# Nanobody variants against CasB/Cse2

Target, the CRISPR type IE-associated protein CasB/Cse2 from Bacillota: MTKQKKVSVSEVTRKILIKLSKQKDTSSGKALLARLRQSIGKPISETVVIWSVLFKDLPEEFLGRNGQPSNEEQAILTTLQLYALHQQSQSHSVLINREDKYQNIGYSLKQLRQGEDTTAIDRRFNVMITASSFEELVYHLRHLISLLKTKSPETKVDYAKLSEDLYWFLRDYQERVRLSWAREYYKRNVKGEKDAAK

Starting nanobody: EVQLVESGGGTVQPGGSLRLSCEVSGTDFDEVSLGWDRQAPGKQRELVATISRGDRTNYADSVKGRFAISRDKDKNTVYLEMNNLKPEDTAVYYCDVDWQDRGTGDEWISWGQGTQVTVSS

Predicted structure:
């Protein structure tokens, strides 16, 4: 008996996202989503109230030590903040909630490649995936999600998968994450020759 | 399939030093994260030190400044240098590896049988 399967970050995040999504239109759910948005860019120590409400049942192996957040905690919190930002003022859920196939953020962001000239959006995407730090990555990703919200409002994101990818980024697998996102973003769209009409 | 073999434990007096070694096989040593945990009698297993795929190290506060983790990729071996040992460091020390299954994407932790470190006067 010398190995144990770890609880996946995506599985834990998916359960939290389902709970948030089910209550997103209630007064308490709206308040919680607003607190998540207000916490963006603040030190994780200033998010303690959010932790006590959202992370009550977080697996013990995910908990940070000595006042420092774990990679799991940081990836999950960042993901929930981005979800709250994206979901704001949207009448429908912005979640891809499929258990049979995870899709990374590149799959969703390629919807911004509408039209004949994708030079500007491709440059912004490339700046994001070449980010040298987690903070820089999240900064650019936040703005790309904001663009997705306004330019392609019907597009959904698999935030559970995003949390897993952010976790692996924090684990020093940045090259693998960047490559996987770029592959999906630049993948030929089956509708690519006709997507200019949408 | 993944195997870890710890060595280098023993009994030392307070203030002494030990070097633990762990040889890892059955996985791509250059692509994994490695660490040392310990478990004292009657206590929960606790993290001591980690070294990431990118050689970033982290330590428990109780050992910071006294312990150093390193690895030798040519020997598939991770080390724990323990200095200024205290009675509180008495425990079984386990080497572990975090690895990802190529087919499923699942993350696993594997560990060895451990090596005893005893600090007593």
């Amino acid at each position: 008996m010398t190995k144990q399967k770890k609880v996946s970050v995506s599985e834990v995040t998916r359960k939290i996202l389902i709970k948030l999504s089910k209550q997103k239109d209630t007064s308490s759910g709206k308040a919680l989503l607003a607190r998540l948005r207000q916490s963006i860019g603040k030190p994780i120590s200033e998010t303690v109230v959010i932790w006590s409400v959202l992370f009550k049942d977080l697996p013990e192996e995910f908990l940070g030590r000595n006042g420092q957040p774990s990679n799991e905690e940081q990836a999950i919190l960042t993901t929930l903040q981005l979800y709250a930002l994206h979901q704001q003022s949207q009448s429908h859920s912005v979640l891809i909630n499929r258990e049979d196939k995870y899709q990374n953020i590149g799959y969703s962001l390629k919807q911004l490649r509408q039209g004949e000239d994708t030079t500007a959006i491709d440059r912004r995407f490339n700046v994001m995936i070449t980010a040298s730090s987690f903070e820089e990555l999240v900064y650019h990703l936040r703005h790309l999600i904001s663009l997705l919200k306004t330019k392609s409002p019907e597009t959904k994101v698999d935030y559970a998968k995003l949390s897993e990818d952010l976790y692996w980024f924090l684990r020093d697998y940045q090259e693998r994450v960047r490559l996987s996102w770029a592959r999906e973003y630049y993948k030929r769209n089956v509708k690519g020759e006709k997507d200019a009409a949408k | 399939e993944v195997q870890l073999v710890e060595s280098g434990g023993g009994t030392v007096q307070p203030g002494g030093s030990l070097r633990l070694s762990c040889e890892v096989s059955g996985t791509d040593f250059d692509e994994v994260s490695l660490g040392w945990d310990r478990q004292a009698p009657g206590k929960q297993r606790e993290l001591v030190a980690t070294i990431s795929r990118g050689d970033r190290t982290n330590y428990a506060d109780s050992v910071k400044g006294r312990f150093a983790i390193s690895r030798d990729k040519d020997k598939n071996t991770v080390y724990l240098e323990m200095n200024n040992l205290k009675p509180e460091d008495t425990a079984v020390y386990y080497c572990d590896v975090d690895w990802q299954d190529r087919g499923t994407g699942d993350e696993w932790i594997s560990w060895g049988q451990g090596t005893q470190v005893t600090v007593s006067s």

The site has two parts. The target's lysine-rich N-terminal strand, T2 to K6, pairs with the nanobody backbone around the end of CDR3. The target's Y167 to R176 segment presents aromatic and charged side chains to all three CDRs. Numbering is sequential along each chain, with no antibody scheme.

Every structure and effect reported here is computed, not measured. The starting nanobody is the first lead.

## Q100M + R102L

In CDR3, Q100 rests on target W168 and hydrogen-bonds to R176, while R102 has no lasting contact. Together, the changes produce no net change in predicted binding. M100 keeps the W168 contact without the hydrogen bond, and L102 stays unengaged. The lead is unchanged.

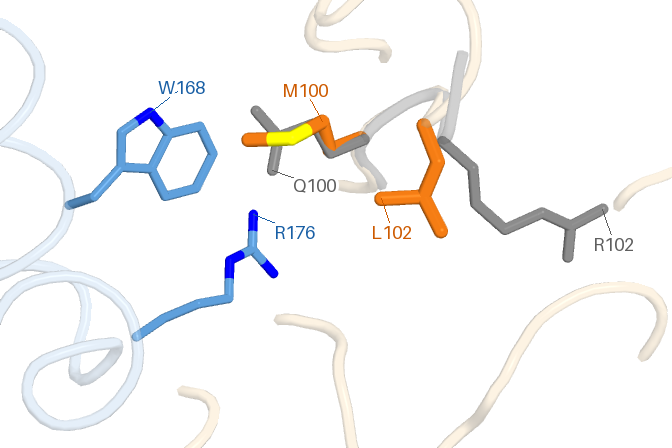
Q100M + R102L with target W168 and R176, old side chains in gray, new ones in orange and target residues in blue. Only one of the repeated predictions is pictured each time, with dashes for its possible hydrogen bonds; some don't hold up in repeat predictions, and the text doesn't count them.

## S52N + R53I

In CDR2, S52 hydrogen-bonds to target D172, and R53 bonds to that residue's backbone and lies against Y173. The pair is strongly unfavorable for predicted binding, and no reliable pose emerges. Isoleucine cannot replace arginine's side-chain hydrogen bond, though either change could be responsible.

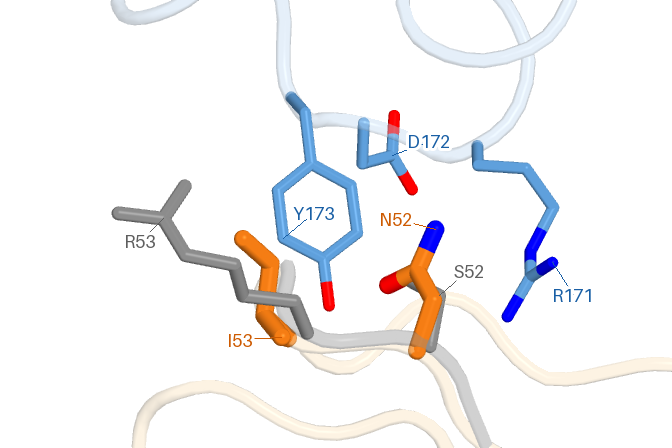
S52N + R53I laid onto the earlier pose, with target R171, D172 and Y173.

## N58D + E107R

N58 in CDR2 has no lasting contact. E107 in CDR3 forms salt bridges with target K6 and R171, hydrogen-bonds to Y167 and the K6 backbone, and touches W168. The outcome is a large predicted loss of binding, with the pose unresolved. Arginine between two positive residues is the likely problem, although N58D is not separated from it.

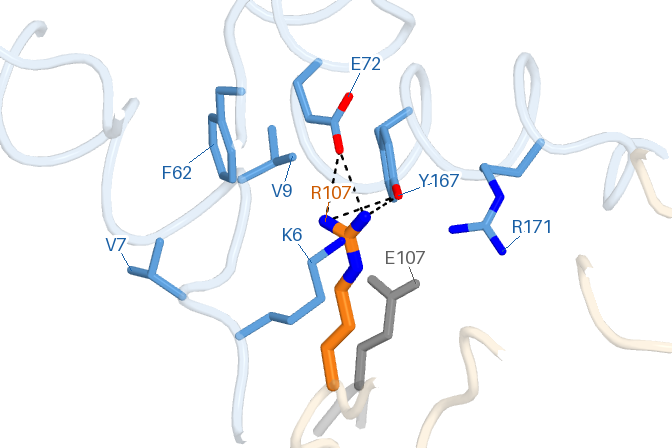
E107R with surrounding target residues, including K6, Y167 and R171.

## D106S

D106 in CDR3 lies against target K5 and forms a salt bridge with it. Introduced into the current lead, D106S produces a large loss in predicted binding. The model cannot place the variant reliably. Short, neutral serine presumably gives up an important charge pair.

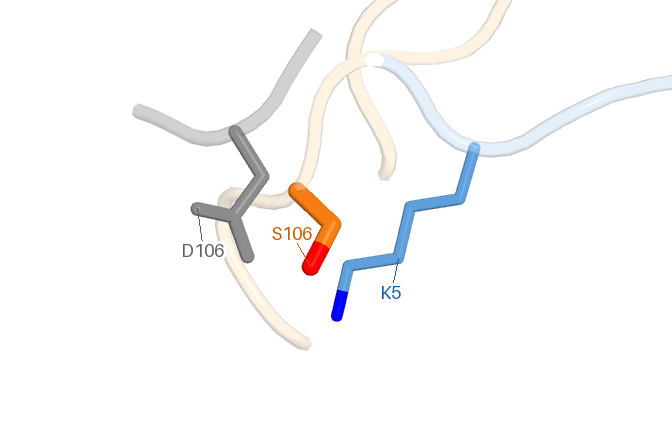
D106S with target K5.

## G54F

G54 in CDR2 only grazes target D172. G54F is unfavorable for predicted binding. The new ring does lie against D172, but a nonpolar group is a poor partner for a carboxylate, and the loop may need glycine's flexibility.

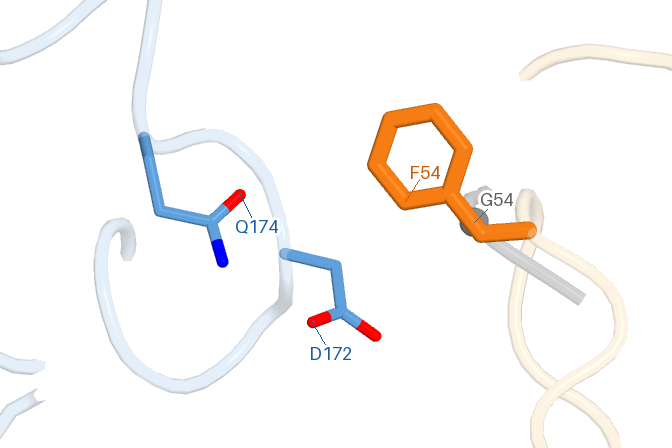
G54F with target D172 and Q174.

## S33A + R102P

S33 in CDR1 hydrogen-bonds to target R171, while R102 has no steady partner. The outcome is a predicted loss of binding, without a dependable pose. Alanine removes the bonding hydroxyl and proline constrains CDR3, so either could explain it.

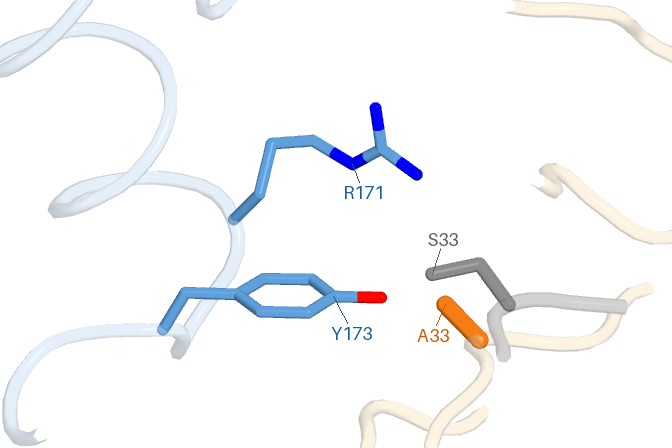
S33A with target R171 and Y173.

## I109S

I109 in CDR3 pairs its backbone with target Q4 and sets its side chain against K6. I109S produces a loss in modelled binding and leaves the pose uncertain. Serine offers less nonpolar surface and favors a strand less, which may loosen the pairing.

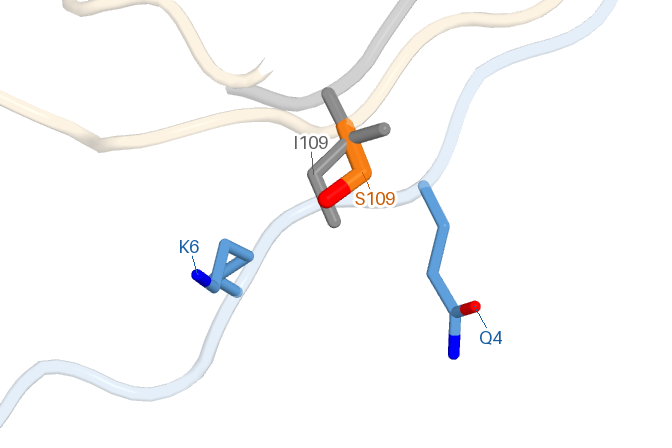
I109S with target Q4 and K6.

## Q100E

This change puts an acid at Q100, which touches target W168 and hydrogen-bonds to R176. It is neutral for predicted binding and is not kept. E100 retains W168 and forms a salt bridge with R176, a gain perhaps offset by the cost of stripping water from the charges.

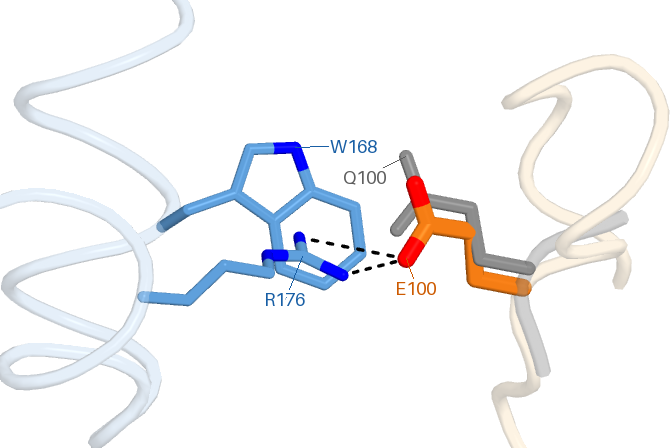
Q100E with target W168 and R176.

## Q100M + S110G

Q100 contacts target W168 and R176, while S110 in CDR3 just brushes T2 and K3. The outcome is a predicted gain in binding, and this variant becomes the current lead.

M100 now lies against target W168, Y173 and R176, a suitable setting for a flexible nonpolar chain. G110 makes little contact, but nanobody V2 reaches target M1, and W99 meets K3 as W111 leaves it. Because Q100M was neutral alongside R102L, glycine may help by letting the strand settle differently, but neither change is tested alone.

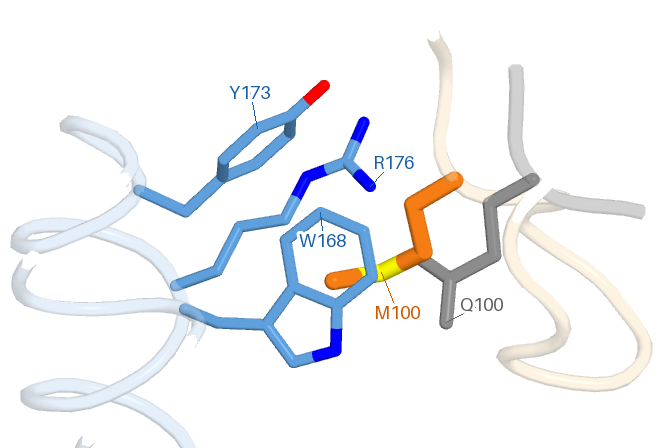
Q100M with target W168, Y173 and R176.

## E31V + M100G

In the current lead, E31 in CDR1 has a backbone hydrogen bond to target Y173 and a salt bridge with R176. M100 touches both, plus W168. The changes produce a large loss in predicted binding, and no convincing pose remains. Removing the methionine side chain plausibly leaves a gap, but this variant cannot apportion the loss.

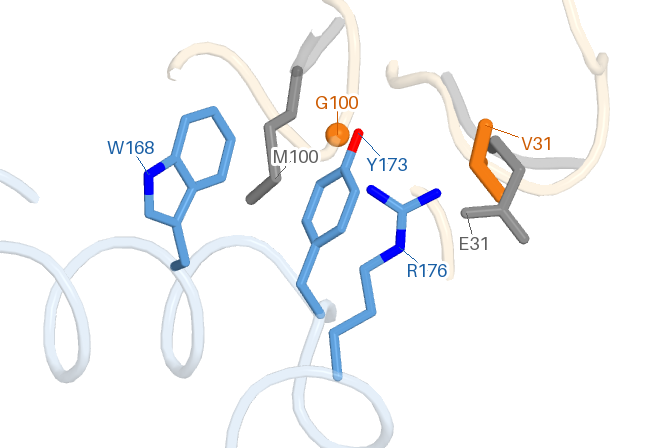
E31V + M100G laid onto the earlier pose, with target W168, Y173 and R176.

## I109V

I109 sits in the strand pairing, touching target Q4 and K6. I109V is neutral for predicted binding, so isoleucine stays. Valine preserves both contacts. Set beside the serine result, this suggests that a branched, nonpolar side chain matters more than its exact length.

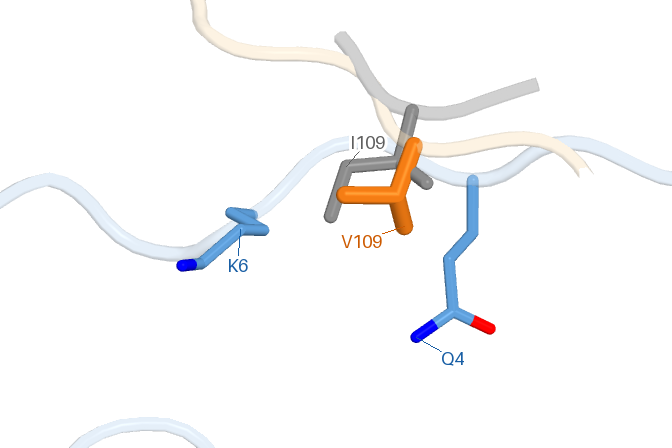
I109V with target Q4 and K6.

## E107T

E107 links target K6 to Y167, W168 and R171. The outcome of E107T is a large predicted loss of binding, with no trustworthy pose. Threonine is shorter and uncharged, so it probably fails to tie the two parts of the site together.

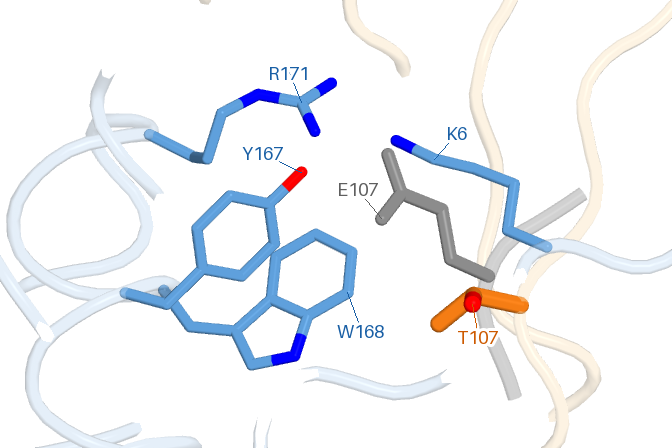
E107T with target K6, Y167, W168 and R171.

## E31V

Here E31, which bonds to target Y173 and R176, changes alone. Introduced into the current lead, E31V produces a gain in predicted binding, and the variant takes over as lead.

V31 itself hardly touches Y173, but its neighbor V32 now settles against target W168, R171 and Y173. The benefit seems indirect, with CDR1 trading polar contacts for nonpolar packing. The result also points to M100G as the source of the earlier paired loss.

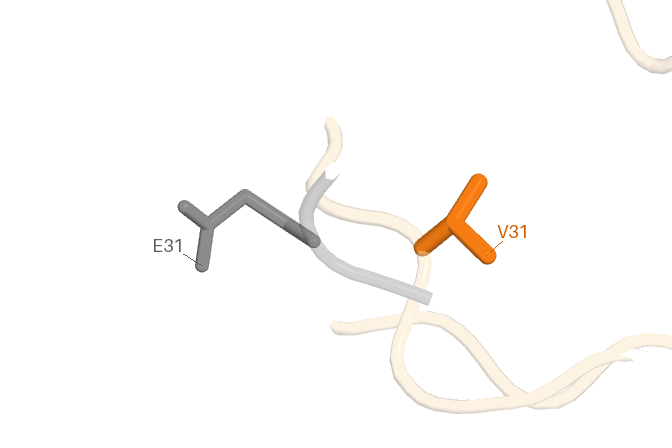
E31V with the old binder laid onto the new pose and no target residue close enough to draw.

## R53L + E107Q

R53 now contacts and hydrogen-bonds to both target D172 and Y173, while E107 holds its salt bridges with K6 and R171. The pair is strongly unfavorable for predicted binding.

L53 keeps only the Y173 packing, and M100 loses Y173 and R176. Q107 preserves glutamate's packing and hydrogen bonds but neither salt bridge. This suggests that charge matters beyond shape at 107, although R53L may share the cost.

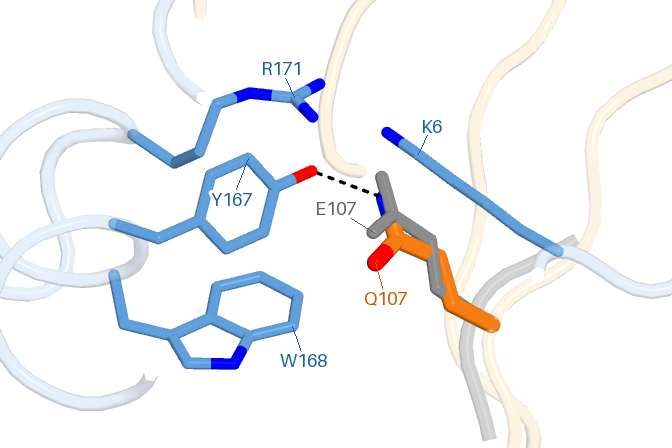
E107Q with target K6, Y167, W168 and R171.

## V32Q

V32 in CDR1 nestles against target W168, R171 and Y173. The outcome of V32Q is a large predicted loss of binding. Glutamine keeps these contacts and even adds a hydrogen bond to Y173, so the contacts alone do not explain it. A longer, polar side chain may fit poorly between the aromatic rings.

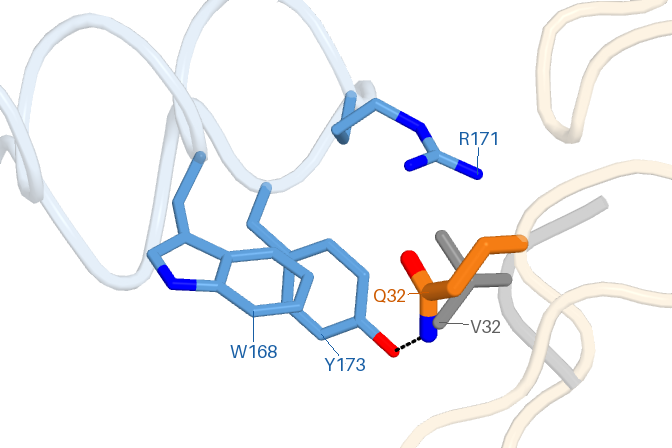
V32Q with target W168, R171 and Y173.

## S52R + N58D

S52 hydrogen-bonds to target D172, and N58 skims Q68. Together, the changes produce a loss in predicted binding. R52 gains a salt bridge with D172, D58 has no steady contact, and nanobody D30 bonds to Y173. However, the hydrogen bonds from R53 to Y173 and from the G54 backbone to D172 disappear. Arginine may crowd CDR2, though its effect is not isolated.

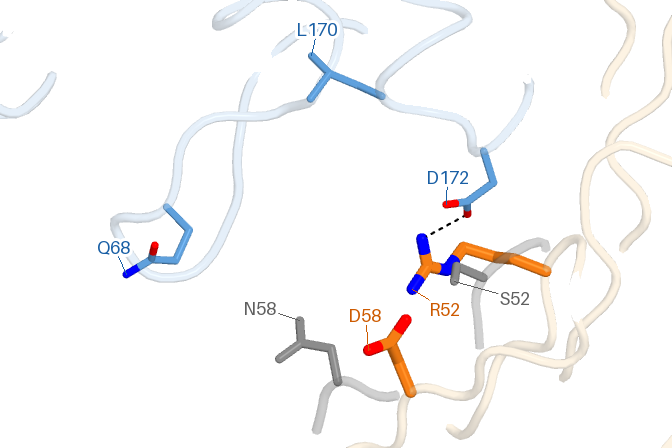
S52R + N58D with target Q68, L170 and D172.

## E107G

This change removes the side chain that reaches target K6, Y167, W168 and R171. E107G is strongly unfavorable for predicted binding. Only the backbone hydrogen bond to K6 survives at this position, so strand pairing alone appears insufficient.

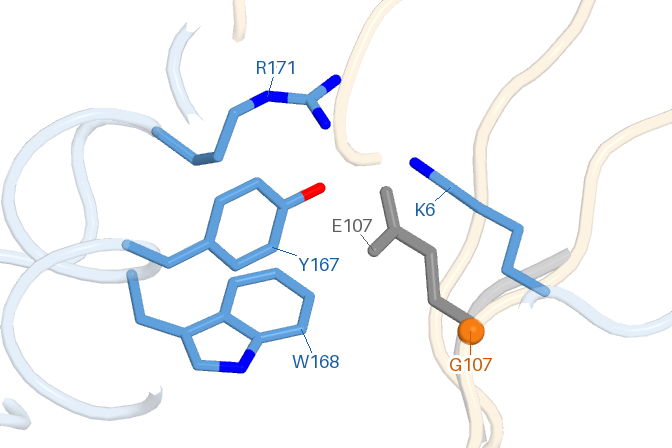
E107G with target K6, Y167, W168 and R171.

## D106V + E107S

D106 pairs with the charge of target K5, and E107 with those of K6 and R171. The outcome is a predicted loss of binding. V106 still touches K5 and S107 keeps its packing and backbone bond with K6, but the salt bridges and the Y167 and W168 contacts vanish. Lost charge pairing is the likely cause. The contacts do not explain why this costs less than single changes at these positions.

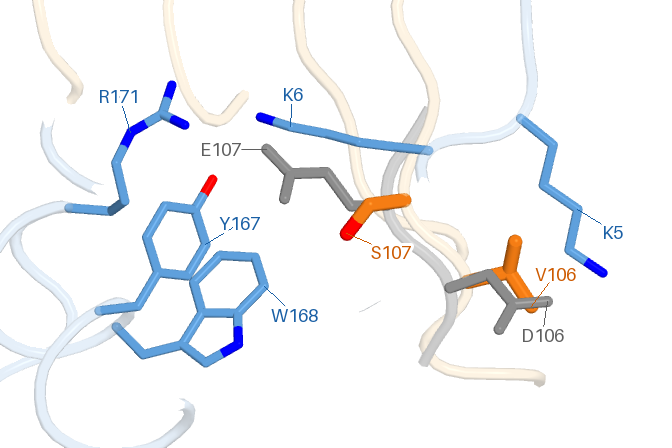
D106V + E107S with target K5, K6, Y167, W168 and R171.

## What the predictions favor

The best design carries E31V + Q100M + S110G. Its predicted binding is far better than the starting nanobody's, and its interface is modelled with confidence.

Final nanobody: EVQLVESGGGTVQPGGSLRLSCEVSGTDFDVVSLGWDRQAPGKQRELVATISRGDRTNYADSVKGRFAISRDKDKNTVYLEMNNLKPEDTAVYYCDVDWMDRGTGDEWIGWGQGTQVTVSS

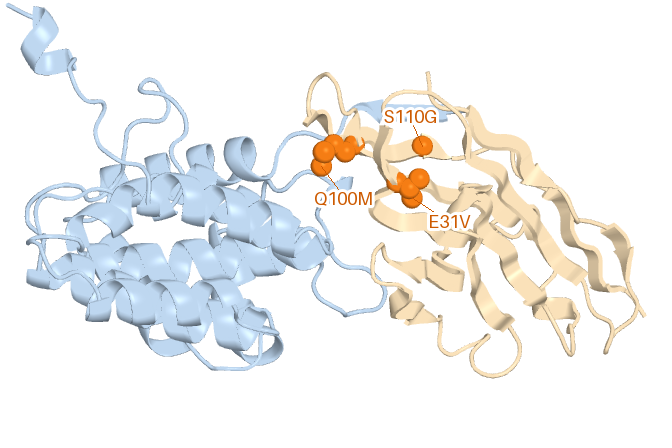
The final complex, with the target in pale blue, the nanobody in pale orange and changed side chains as orange spheres.

The predictions favor acidic CDR3 residues facing the target's positive charges: D106 for K5, and above all E107 for K6 and R171. Every variant replacing either is predicted to bind less well. Nanobody positions 107, 109 and 111 pair with the target's N-terminal strand, with isoleucine or valine preferred over serine at 109.

Around target W168 and Y173, the predictions favor compact, nonpolar V32, apparently brought into contact by E31V, and a long side chain at 100, such as methionine alongside G110. Target D172 is best served by the original S52, R53 and G54, with R56 supplying a salt bridge. S33, which bonds to R171, is also worth keeping.

The changes to avoid are neutralizing the CDR3 acids, adding bulk at 52 or 54, putting glutamine at 32 and removing the side chain at 100. At this site, an added hydrogen bond or salt bridge does not by itself improve predicted binding.